# Reshaping a minibinder against a HAMP domain-containing protein

The target was a HAMP domain-containing protein from the Brucella/Ochrobactrum group, or possibly one domain of it.

Target sequence: MKKPPFETLTVTKIQAAINQIEVAIAAMEGGRFDVAITLSGAAEGMLQDPPNEIHTFNHLLDRLPSDRSRKEWISILNMERDWLKHKTDWLPGDIEIDLFDVGWSIVRACVRVNAEYWTPRMEEFRVWFLEYQKEIGRSGRKGRPYNVPPAN

Starting 94-residue minibinder: MSPDKMILKLLLNLEIFPDLDEEDIEDLLAFYLGQFFEDESVDEVIDYIMDDDDDGDDEPIEDLKPKNPKDPELLKTLIKIVKEVVKEYRERRK

Modelled complex:
């Protein structure tokens, strides 16, 4: 066991969220997708009201022709995070988490951070996540992630 | 799985990446829409979305072959909303 460099850490809420985002990115790179989702979900939950862009989610929901309530939408978008955070006896079996799920979870946390606080690591991730999606789109649907559910 | 979930994620990408060019937008559309349309229809959907003409002709979208959707009318409505948002996005860059 290595001794930590200090015995006390004082952080602001924003710094703690950024720390969790950066560790989530490293966990993604290490293939620990469950850890990455848990940390990015925590970062997202620590941050409220992103600048004018936090209302992006609410504005998009208002445009969608859906009978789903805001709470139903939040539950759908948070399923993996909630499964990893709580005992979920009502959802038996294993969970499957792909790279897209991880990337999406991390970017959700990032957009809650005001752009002026973004670190070089977060900027690198943003560029990577865009290119990841574009590469799959260009190469056709045969290159889609394996855990995309088959059509019934 | 859910087309409204995937469309919401697509629209959030447009807000996250404010400087996408048309090729970028088409690549993102292919990524998200490829789950809902056969290969030969995806390009037609993208062409519909990217069409700057405002003649309002919806017949190409009506002939598309969605992959086994639970609610094909919801999917068609969502595609029209995507077209509107993409148009607004491209106008903001001018």

The site was mostly helical. The binder's first helix lay against the target's Phe57, Leu60, Trp73, Phe100 and Trp104, and the following loop reached the target's Arg126 and Leu130. Its second helix followed the target from Gln133 to Arg138, while its fifth met the target's Arg63 and Pro65.

Every structure and effect on binding described here was computed, not measured. Each mutant carried changes to the binder and was compared with the running best, initially the starting design.

## 1. I16K and F17K

Together, I16K and F17K were predicted to be strongly deleterious. The binder's Ile16 had rested on the target's Val107 and Val111, and its Phe17 on the target's Arg126 and Leu130. With lysines there, no reliable bound arrangement emerged. Placing charges against this largely nonpolar surface was probably costly, though neither change was tested alone.

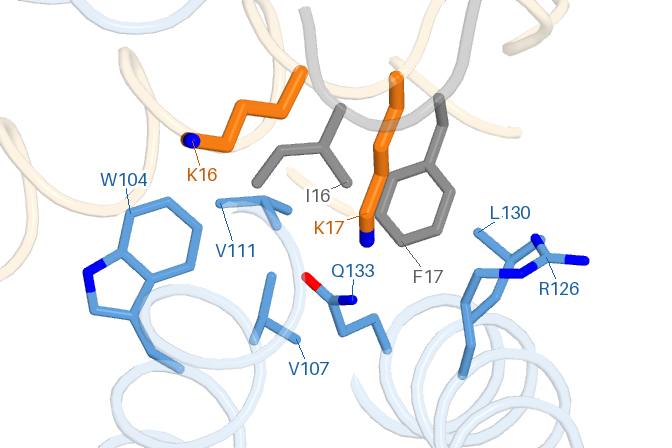
I16K and F17K near the target's Val107, Val111, Arg126 and Leu130, with old side chains gray, new ones orange and target residues blue. Throughout, dashed lines are the polar contacts of just the one model drawn; the description keeps to bonds found in a majority of the models.

## 2. Q35H

Q35H was predicted to be neutral. Gln35, in the binder's second helix, had only grazed the target's Arg144, and histidine found no lasting partner. Contacts shifted elsewhere without a net benefit, so the starting design remained the running best.

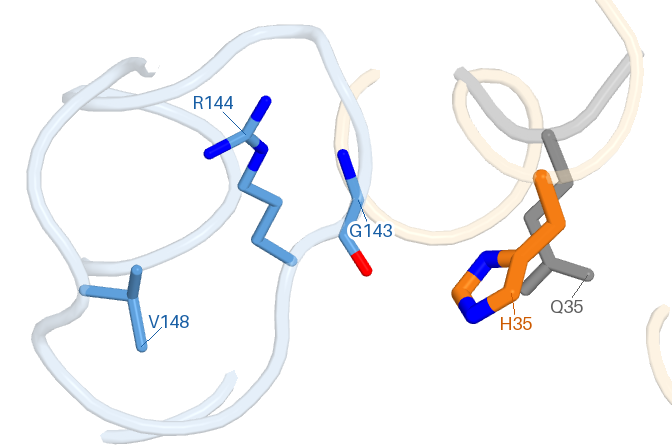
Q35H beside the target's Gly143, Arg144 and Val148.

## 3. L8Y and D24M

The L8Y and D24M mutant was computed to be highly unfavorable. The binder's Leu8 had nestled among the target's Phe57, Leu60, Leu61, Leu64 and Trp73, while its Asp24 formed a salt bridge with the target's Lys134. The mutant could not be placed confidently. Tyrosine may have crowded the pocket, and methionine could not preserve the charge pair; either could have mattered.

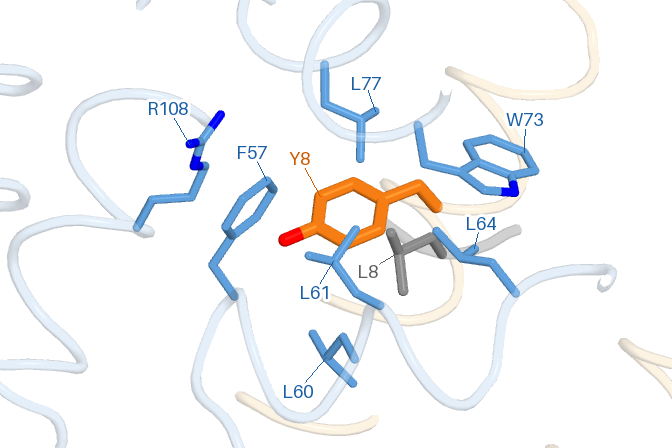
L8Y among the target's Phe57, Leu60, Leu61, Leu64 and Trp73.

## 4. L74A

The predicted effect of L74A was neutral, and it was not kept. Leu74, in the binder's fifth helix, had just brushed the target's Pro65. Alanine gave up that contact, which apparently contributed little.

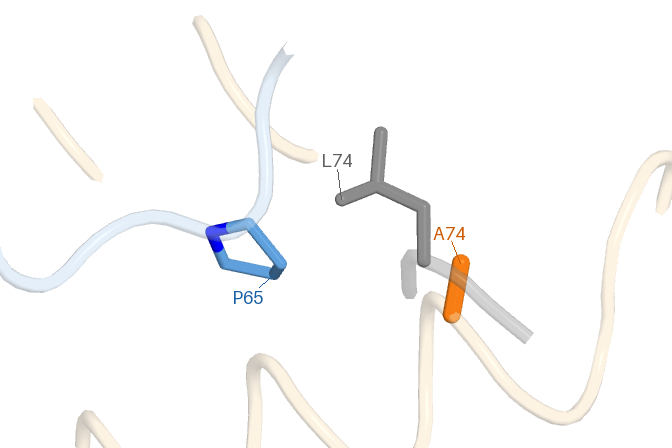
L74A next to the target's Pro65.

## 5. E15D and F31H

Combining E15D with F31H was predicted to be deleterious. The binder's Asp15 stayed against the target's Thr56 and added a hydrogen bond to it. The binder's Phe31 had touched the target's Phe100, Gln133 and Ile136, whereas histidine retained only Ile136. The new hydrogen bond was evidently not enough, but the loss could not be assigned to either change.

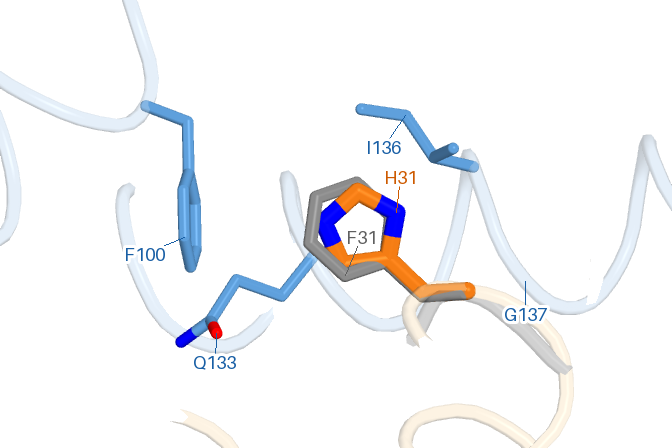
F31H near the target's Phe100, Gln133 and Ile136.

## 6. F31A

On its own, F31A was predicted to be beneficial, and it became the running best. Like histidine, alanine kept only the contact with the target's Ile136, so the aromatic ring was dispensable. Elsewhere, the binder's Lys5 and Lys9 gained salt bridges to the target's Glu80 and Asp101, respectively. Those had also appeared in mutants that did not improve, so the contacts left this gain unexplained.

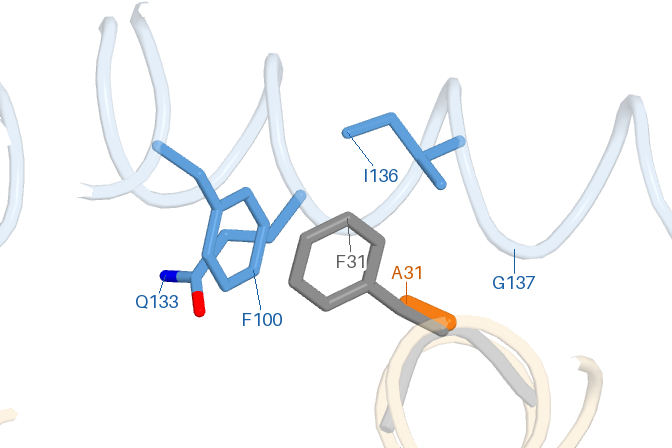
F31A near the target's Phe100, Gln133 and Ile136.

## 7. L28D

L28D was computed to be highly unfavorable. Leu28, in the binder's second helix, had lain against the target's Leu130 and Gln133, and with aspartate no dependable complex was found. This single change suggested that the position needed nonpolar bulk: a short carboxylate would cover less surface and be costly to pull out of water.

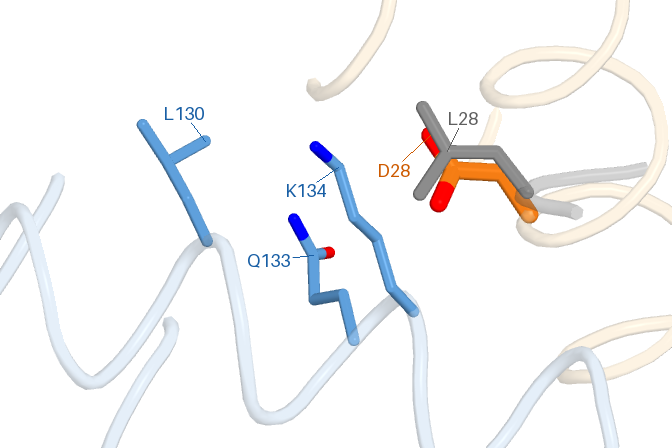
L28D facing the target's Leu130, Gln133 and Lys134.

## 8. E15I and D43E

E15I together with D43E was computed to be favorable, and both joined F31A in the running best. The binder's Glu15 had by then been leaning on the target's Leu60; isoleucine instead met the target's Glu53, Thr56 and Phe57. Glu43, in the binder's third helix, preserved aspartate's salt bridge to the target's Arg141. Broader packing at position 15 was a plausible explanation, although the changes were not separated.

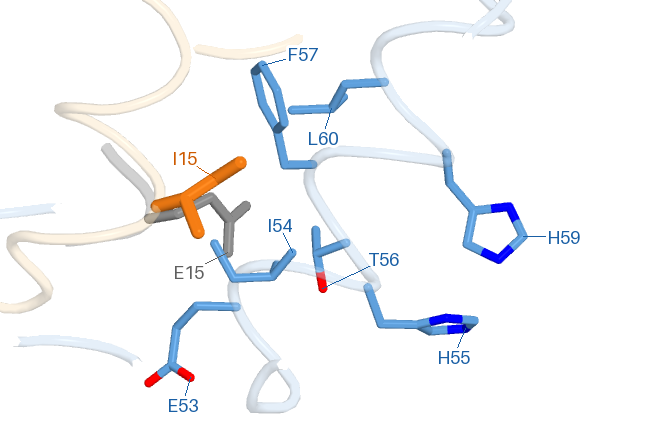
E15I beside the target's Glu53, Thr56, Phe57 and Leu60.

## 9. I15T and A31E

The pair I15T and A31E was predicted to be strongly deleterious. Where the binder's Ile15 had fitted against the target's Glu53, Thr56 and Phe57, threonine merely skimmed Thr56 and Leu60. The binder's Glu31 still touched the target's Ile136, but brought a charge to that nonpolar neighbor. Lost packing, the added charge, or both may have been responsible.

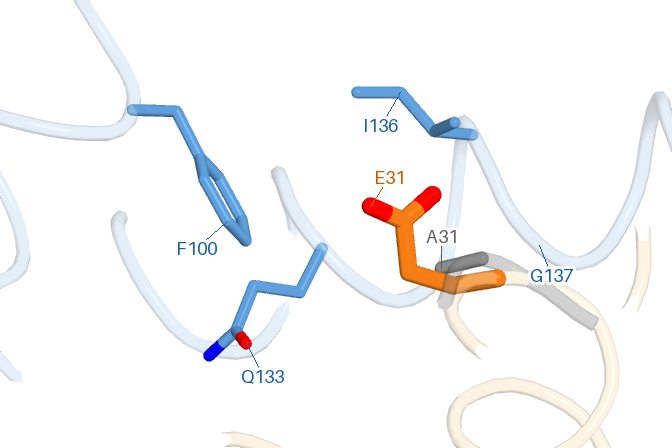
A31E near the target's Phe100, Gln133 and Ile136.

## 10. L78K

L78K had a neutral predicted effect and was set aside. In the binder's fifth helix, lysine rested on the target's Pro65 just as leucine had. Its hydrocarbon stem could probably supply that contact while leaving the charged tip in water.

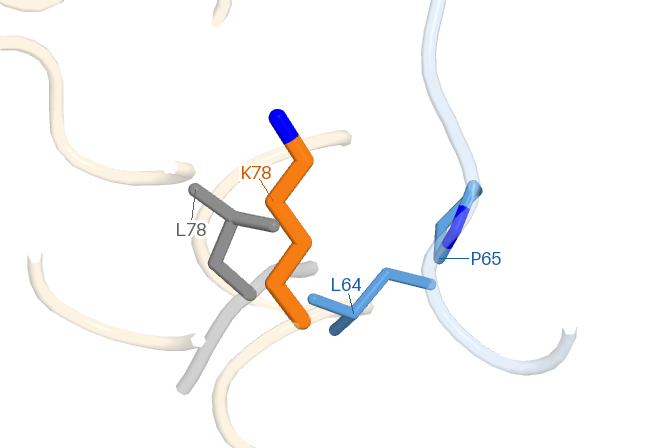
L78K beside the target's Leu64 and Pro65.

## 11. K9S and Y32R

The mutant carrying K9S and Y32R was computed to be unfavorable. At binder position 9, serine still touched the target's Trp104 but lost lysine's salt bridge to the target's Asp101. At binder position 32, arginine stayed against the target's Phe100 but lost tyrosine's hydrogen bonds to the target's Trp104 and Gln133. Either loss could have weakened predicted binding.

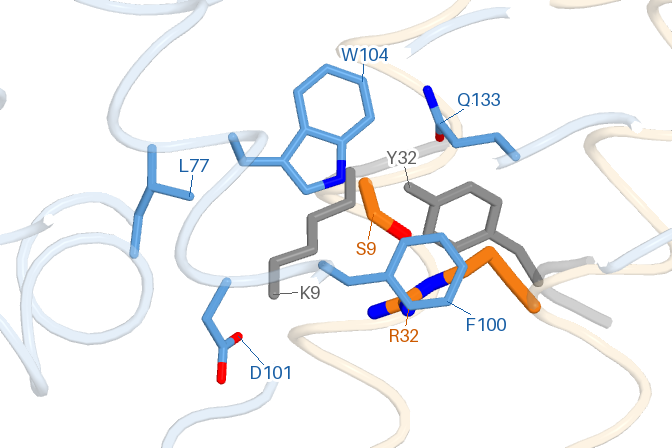
K9S and Y32R around the target's Phe100, Asp101, Trp104 and Gln133.

## 12. K9Y and F17Y

K9Y with F17Y was predicted to be beneficial, and both entered the running best. The binder's Tyr9 traded lysine's salt bridge for a hydrogen bond to the same target residue, Asp101, and spread across the target's Leu77, Phe100 and Trp104. The binder's Tyr17 kept phenylalanine's contacts with the target's Arg126 and Leu130, reached Trp104, and hydrogen-bonded to the Arg126 backbone. Rings carrying a hydroxyl seemed to suit these mixed surfaces, though each change's share was unknown.

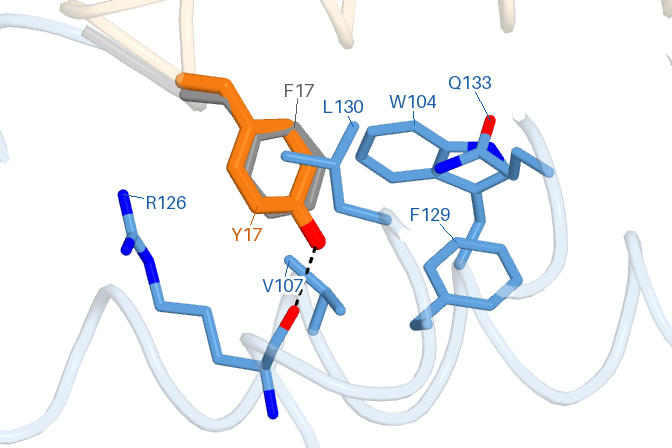
F17Y among the target's Trp104, Arg126 and Leu130.

## 13. L28I and I81T

L28I plus I81T was predicted to be neutral and was not adopted. The binder's Ile28 sat more loosely than leucine against the target's Leu130, Gln133 and Lys134, while its Thr81 maintained isoleucine's contact with the target's Leu64. Set beside L28D, this suggested that nonpolar character mattered more than exact shape at position 28.

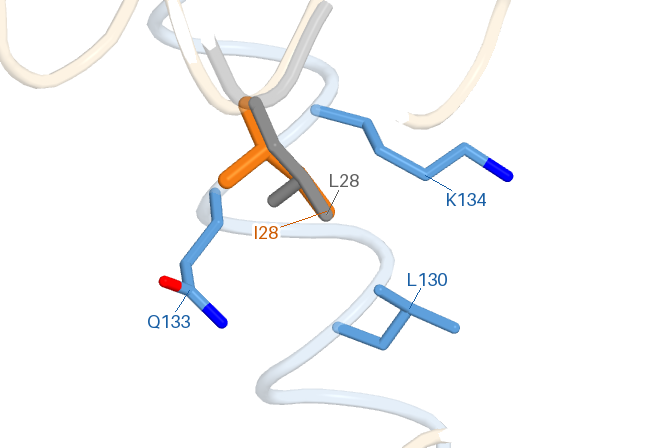
L28I facing the target's Leu130, Gln133 and Lys134.

## 14. A30F and P69S

A neutral outcome was predicted for A30F with P69S, leaving the running best unchanged. The binder's Phe30 touched the target's Gly137 and Arg141, as alanine had, so the larger ring found no new partners. Binder position 69, in a loop, made no persistent target contact as either proline or serine.

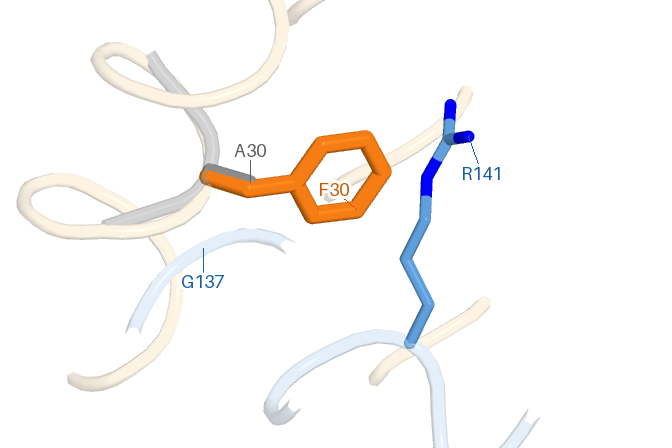
A30F against the target's Gly137 and Arg141.

## 15. I16L and P18S

I16L and P18S were jointly predicted to be neutral and were not retained. The binder's Leu16 exchanged isoleucine's contact with the target's Trp104 for one with Glu53, keeping the contact with Val111 and the backbone hydrogen bond to Arg126. The binder's Ser18 lost only proline's faint touch on Arg126. A similar hydrophobic side chain thus appeared acceptable at position 16.

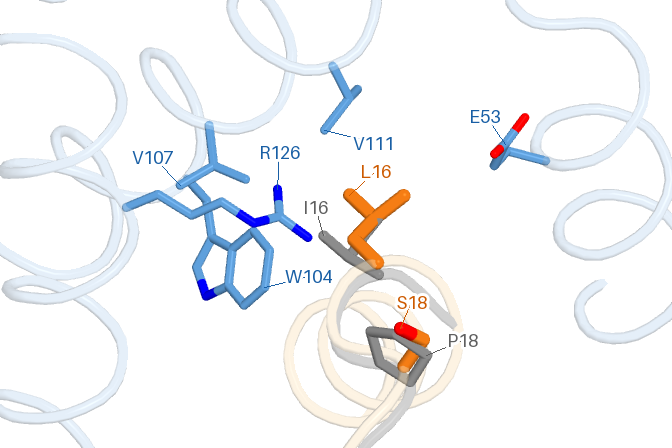
I16L and P18S near the target's Glu53, Trp104, Val111 and Arg126.

## 16. E26Y and D39N

The E26Y and D39N mutant was predicted to be neutral and was not carried forward. The binder's Tyr26 lay against the target's Arg141, perhaps compensating for the salt bridge glutamate had made there. Binder position 39 remained marginal, with aspartate grazing the target's Gly143 and asparagine its Gly140.

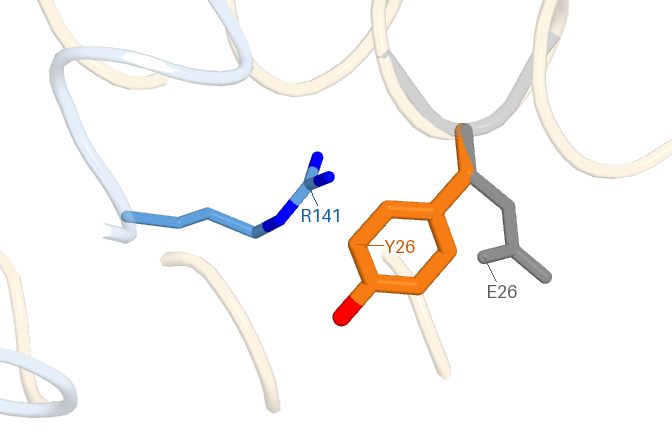
E26Y beside the target's Arg141.

## What the predictions favored

The overall best was mutant 12, carrying K9Y, E15I, F17Y, A31 in place of Phe31, and D43E. It was predicted to bind far better than the starting design, through a confidently modelled interface.

Final sequence: MSPDKMILYLLLNLIIYPDLDEEDIEDLLAAYLGQFFEDESVEEVIDYIMDDDDDGDDEPIEDLKPKNPKDPELLKTLIKIVKEVVKEYRERRK

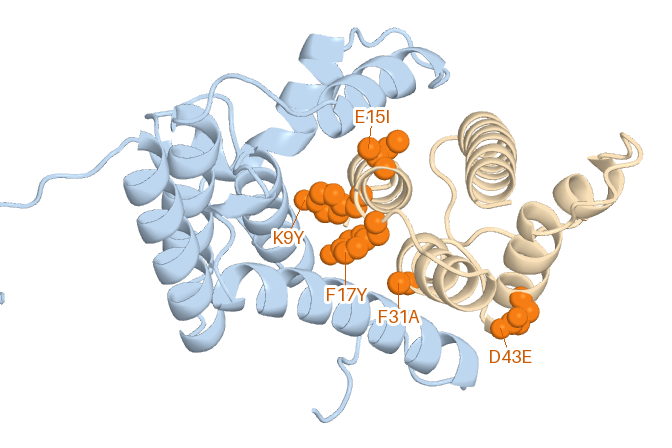
The final complex, with the target pale blue, the binder pale orange and side chains that differ from the start as orange spheres.

The predictions favored a hydrophobic face on the binder's first helix, with Leu8, Leu12 and Ile15 around the target's Phe57, and isoleucine or leucine at position 16 against its Val111. The binder's Tyr9, Tyr17 and Tyr32 combined packing with hydrogen bonds around the target's Trp104. In the second helix, position 28 suited an aliphatic side chain against the target's Leu130, and position 31 did best as alanine beside its Ile136.

Acidic binder residues, including Asp24, Asp27 and Glu43, complemented the target's Lys134, Arg138 and Arg141, although their individual worth was untested. Binder positions 35, 74 and 78 tolerated the changes tried.

The clearest thing to avoid was aspartate at position 28. Paired changes also argued, less directly, against charges at 16, 17 and 31, small polar residues at 9 and 15, tyrosine at 8, and giving up Asp24 or Tyr32.